Designing a nanobody against a Brevundimonas MarR regulator

The target is a DNA-binding transcriptional regulator of the MarR family from Brevundimonas. The site combines two helical stretches with a loop rich in alanine and proline.

Target sequence: MAYDATTGAAPRRSRRRNALLEALELFRAADPNVRLSTVLAFLYLCENEGFCISELAAASGMTLATASRASRSLIAPGAPGALAPALGLAELRPLGKVRALHLSPAGRDLRDRLDATIVQATTII

Starting nanobody: QVQLQESGGGLVQAGGSLRLSCAASGSISDNDPVTWYRQAPGKQREWVATMYSANLILYASSVEGRFTLSRDNAKNTVYLQMNSLKPEDTAVYYCNLQKDGREYWGQGTQVTVSS

All structures and outcomes here are computed rather than measured, and real binding may differ. Residues are numbered sequentially along each chain, without an antibody numbering scheme, and every substitution is in the binder.

At the start, the binder's CDR2 loop lies against target Ala29 and Ala30 and the helix running from Pro105 to Arg113. Its CDR3 meets the target loop at Pro77, Gly78 and Ala86.

1. What does Ala54→Gly/Asn55→Gly do in CDR2? It is predicted to strengthen binding greatly and becomes the current lead. Ala54 has no steady contact and Asn55 only grazes target Ala29, whereas both glycines and neighboring Leu56 form backbone-to-backbone hydrogen bonds with Ala29. Binder Ser53 shifts its hydrogen bond to target Ala30, and binder Asn96 gains packing on target Pro77, though packing on target Pro32 and Asp109 is lost. Glycine's flexibility probably lets the turn fit the target backbone, but the two substitutions cannot be credited separately.

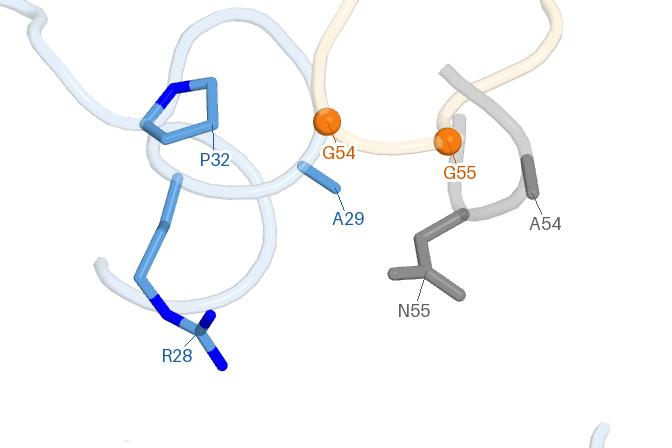
Ala54→Gly/Asn55→Gly near target Arg28, Ala29 and Pro32, with the old binder laid onto the new pose (old side chains gray, new orange, target blue). These views use one predicted model apiece and draw its polar contacts as dashes; the text goes by what most predictions agree on, which may be fewer bonds.

2. How does Leu56→Ile/Gln98→Arg fare? It is a far poorer predicted binder. In the current lead, Leu56 rests on target Ala29 and Ala30, while Gln98 in CDR3 lies against target Pro77 and Pro85 and hydrogen-bonds to the Ala86 backbone. The variant cannot be placed reliably. Isoleucine's branching may disturb the turn, or arginine may be ill suited to the uncharged target loop.

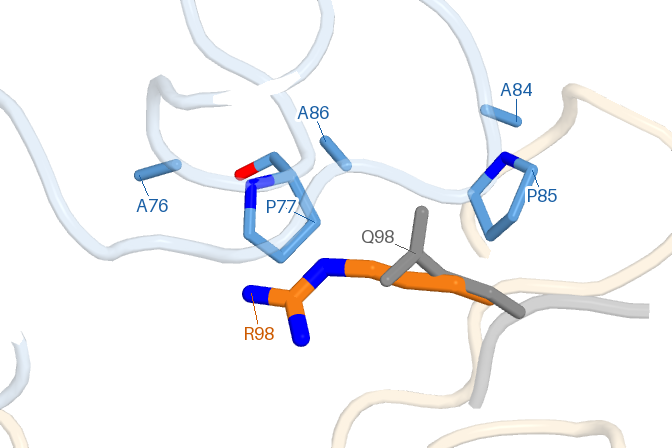
Gln98→Arg, laid onto the earlier pose, near target Pro77, Pro85 and Ala86.

3. What follows from Pro33→Glu in CDR1? It is predicted to impair binding severely, leaving no dependable pose. The proline only brushes target Pro85, so lost contact explains little. Its rigidity may support CDR1, or a negative charge may be unwelcome beside this nonpolar surface.

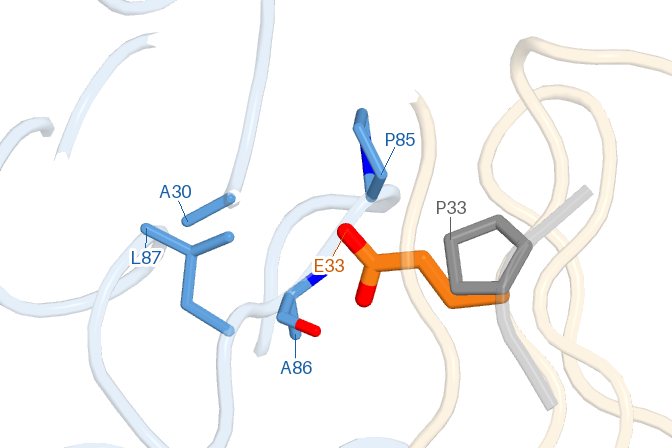
Pro33→Glu, laid onto the earlier pose, near target Pro85, Ala86 and Leu87.

4. What about Leu58→Asn/Tyr59→Leu at the end of CDR2? The pair is predicted to destabilize the complex greatly. Leu58 sits against target Ala106 and Arg113, while Tyr59 hardly reaches target Asp109. The variant's contacts are uncertain, but polar asparagine may be a poor replacement for leucine against this helix.

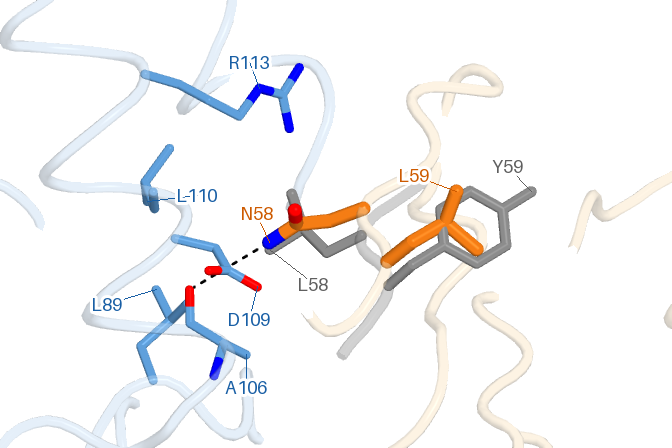
Leu58→Asn/Tyr59→Leu beside target Ala106, Asp109 and Arg113.

5. How does Leu56→Pro affect the complex? It is predicted to weaken binding sharply, and no clear pose emerges. Leu56 contacts target Ala29 and Ala30 and shares a backbone hydrogen bond with Ala29. Proline lacks an amide hydrogen and restricts the backbone, so it probably disrupts this arrangement.

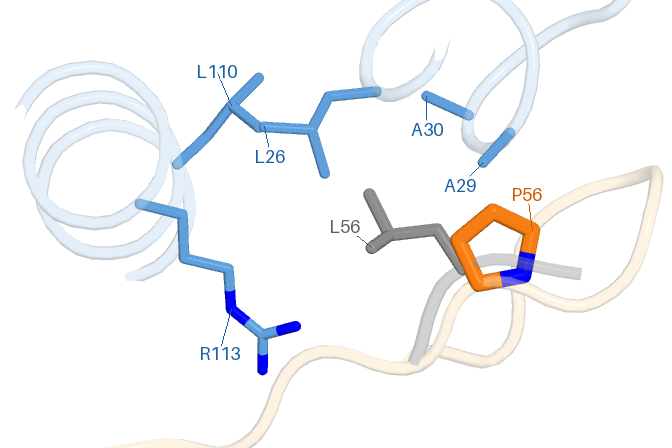
Leu56→Pro, laid onto the earlier pose, near target Ala29, Ala30 and Leu110.

6. What happens with Ser53→Leu/Asn96→Leu? This variant is predicted to diminish binding greatly, and its placement is unresolved. In the current lead, Ser53 hydrogen-bonds to the backbone of target Ala30, and Asn96 in CDR3 touches target Pro77. Either leucine might crowd the interface where a smaller polar residue fits.

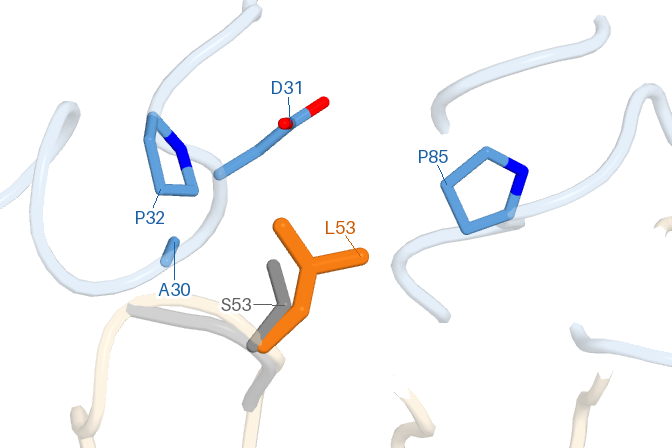
Ser53→Leu beside target Ala30, Asp31 and Pro32.

7. Does Gly55→Ser make a difference? It is predicted to weaken binding. Serine keeps the backbone hydrogen bond to target Ala29, so the contacts do not explain the loss. The turn may need a shape that glycine adopts more easily.

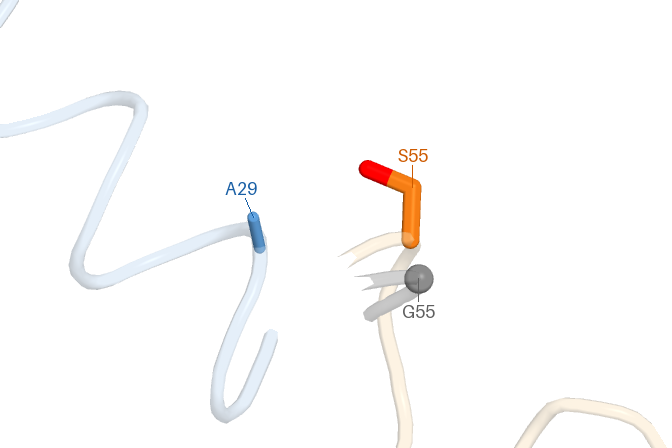
Gly55→Ser beside target Ala29.

8. What comes of Leu58→Met/Arg102→Lys? The pair is predicted to improve binding, and both substitutions pass into the current lead. Methionine keeps leucine's contacts with target Ala106 and Arg113 and also reaches Asp109, while binder Glu64 no longer sits near that like charge. In CDR3, either residue at 102 only skims target Ala84. Broader packing and less repulsion could help, but neither substitution is isolated here.

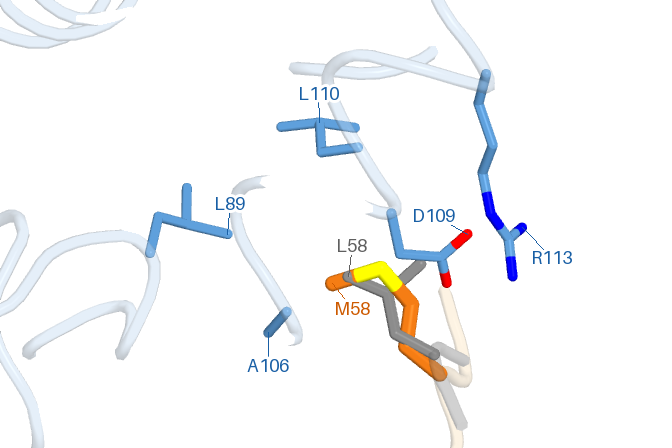
Leu58→Met beside target Ala106, Asp109 and Arg113.

9. What does Glu103→Phe do in CDR3? It is predicted to boost binding and is carried forward. Glutamate touches target Pro77 and hydrogen-bonds to the Gly78 backbone. Phenylalanine gives up that bond but nestles among target Pro77, Gly78, Ala82, Leu83, Ala84 and Ala86, and binder Gln98 gains packing on Ala86. An aromatic ring appears to suit this nonpolar loop better than a carboxylate does.

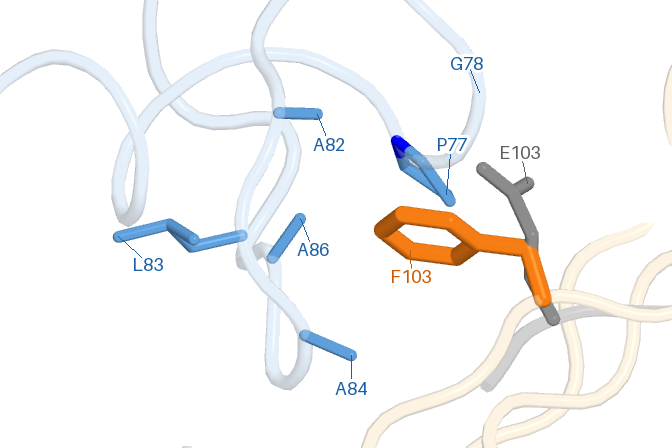
Glu103→Phe with target Pro77, Gly78, Ala82, Leu83, Ala84 and Ala86.

10. How does Gly54→Lys/Phe103→Tyr compare? It is a much poorer predicted binder, with no trustworthy pose. Lysine puts a long, charged side chain in the turn bonded to target Ala29, and tyrosine adds a hydroxyl to the ring lying against the nonpolar target loop. Either or both could be responsible.

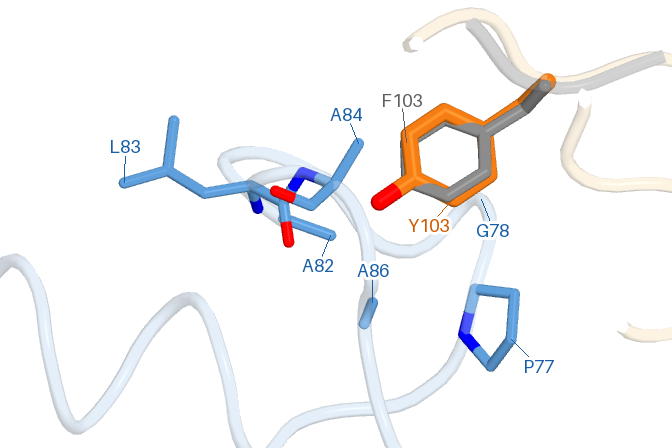
Phe103→Tyr beside target Pro77, Leu83 and Ala86.

11. What is the effect of Gly54→Phe/Gly101→Phe? It is predicted to destabilize the complex. Phe54 keeps its backbone bond and adds packing on target Arg28, Ala29 and Pro32. In CDR3, Phe101 trades a faint touch on target Ala84 for packing on Pro85, and binder Met58 reaches target Leu110. However, binder Gly55 loses its hydrogen bond to Ala29, suggesting that the turn's fit matters more than the added surface.

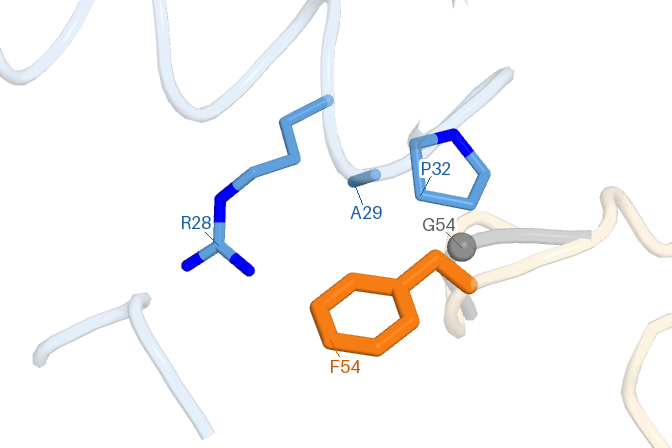
Gly54→Phe beside target Arg28, Ala29 and Pro32.

12. What if Met58→Leu restores the original residue? Predicted binding is about the same, and the current lead keeps methionine. Leucine holds on to target Ala106 and Arg113 but loses Asp109, which again lies near binder Glu64. These differences seem to matter little here, so methionine alone cannot safely be credited for variant 8.

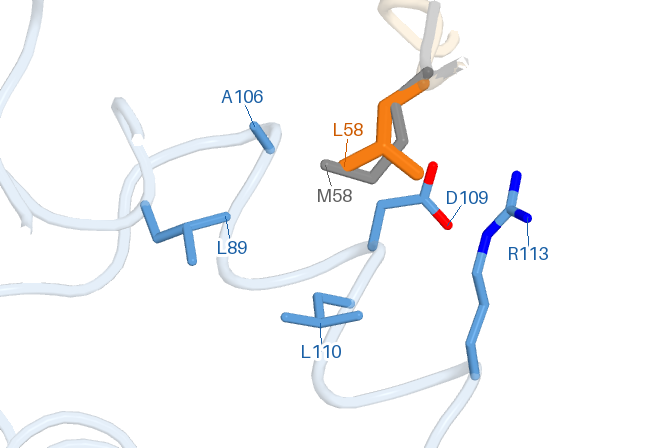
Met58→Leu beside target Ala106, Asp109 and Arg113.

13. Where does Met58→Phe/Lys102→Ala leave the design? The pair is predicted to impair binding. Phe58 retains methionine's contacts and adds target Leu110, while Ala102, like lysine, scarcely meets target Ala84. The contacts do not account for the result. The rigid ring may fit the helix less well, or losing lysine may matter indirectly.

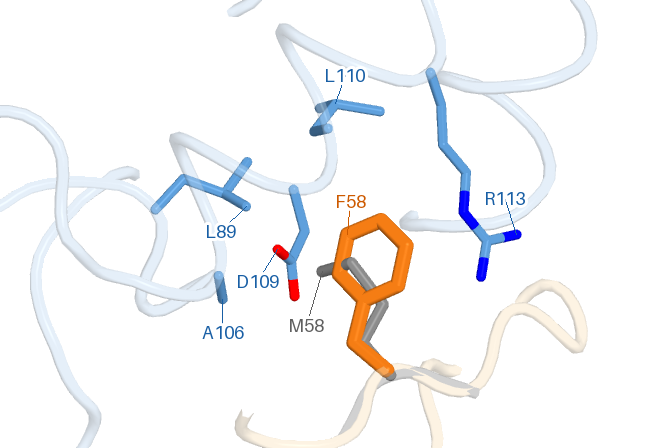
Met58→Phe beside target Ala106, Asp109, Leu110 and Arg113.

14. How does Ser53→Arg/Leu56→Asn turn out? It is predicted to diminish binding sharply, and the new contacts cannot be assigned with confidence. Arginine may be too large where serine bonds to target Ala30, and asparagine may fail to replace leucine's nonpolar packing on target Ala29 and Ala30.

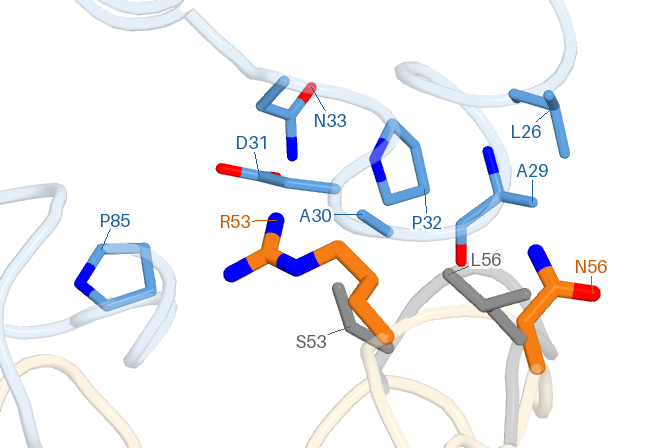
Ser53→Arg/Leu56→Asn, laid onto the earlier pose, near target Ala29, Ala30 and Pro32.

15. What results from Ser53→Gly/Tyr59→Asp? Predicted binding is essentially unchanged, so the current lead stays. Gly53 loses the hydrogen bond to target Ala30, residue 59 still only grazes target Asp109, and binder Met58 gains contact with target Leu110. The serine's bond thus appears dispensable, and small size may matter more at 53.

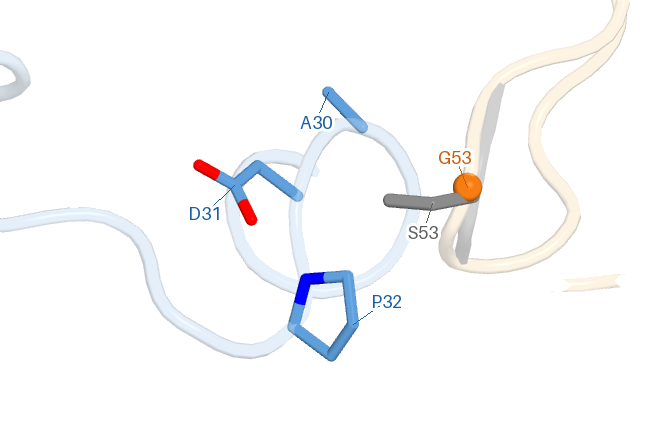
Ser53→Gly beside target Ala30, Asp31 and Pro32.

16. What does Gly101→Phe do alone? It is predicted to leave binding about the same and is not kept. The ring rests on target Pro85, where glycine only brushes Ala84, with no evident benefit. This points to Gly54→Phe as the likelier cause of the loss in variant 11.

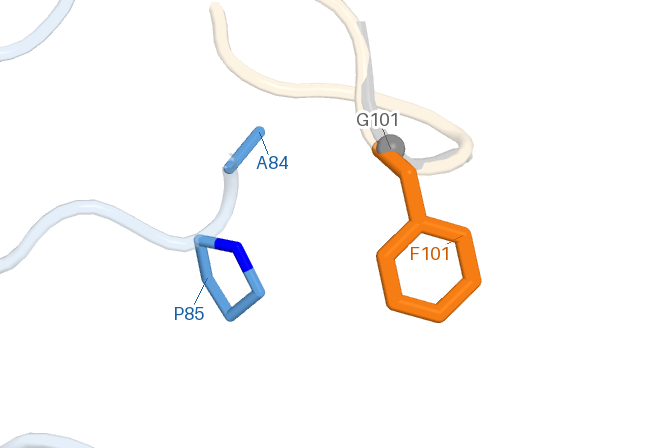
Gly101→Phe beside target Ala84 and Pro85.

The best design is variant 9, which carries Ala54→Gly/Asn55→Gly/Leu58→Met/Arg102→Lys/Glu103→Phe. It is a far better predicted binder than the starting nanobody, and its interface is modelled with confidence.

Final sequence: QVQLQESGGGLVQAGGSLRLSCAASGSISDNDPVTWYRQAPGKQREWVATMYSGGLIMYASSVEGRFTLSRDNAKNTVYLQMNSLKPEDTAVYYCNLQKDGKFYWGQGTQVTVSS

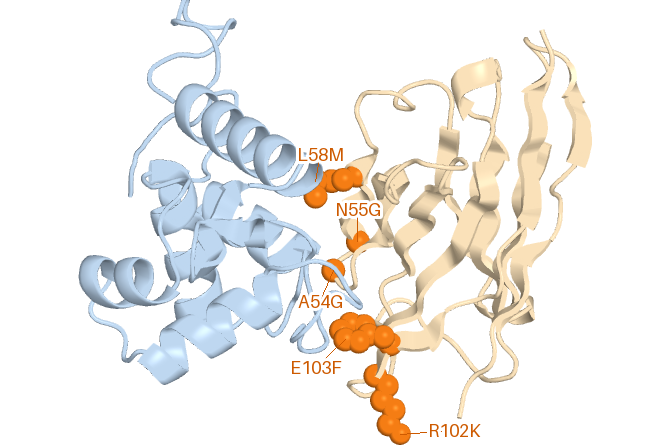
The final complex, with the target pale blue, the binder pale orange and side chains that differ from the start as orange spheres.

Against this target, the predictions favor a CDR2 turn that hydrogen-bonds backbone to backbone with target Ala29, using glycines at binder positions 54 and 55, a small residue at 53 and leucine at 56. They favor methionine or leucine at binder position 58, against target Ala106 and Arg113, and phenylalanine at 103, against the nonpolar target loop from Pro77 to Ala86. Binder Asn96 and Gln98 also meet that loop. Binder Trp47, on target Pro105 and Ala106, and Tyr52, on target Ala30 and Leu87, complete the interface, though neither is varied.

The predictions argue against serine at binder position 55, proline at 56, glutamate at 33 and probably bulk at 54. Large residues at 53, asparagine at 56, asparagine or phenylalanine at 58, arginine at 98 and tyrosine at 103 are suspect too, but appear only in paired substitutions. Extra contact is not favored for its own sake: an aromatic ring improves predicted binding at 103 but adds nothing evident at 101.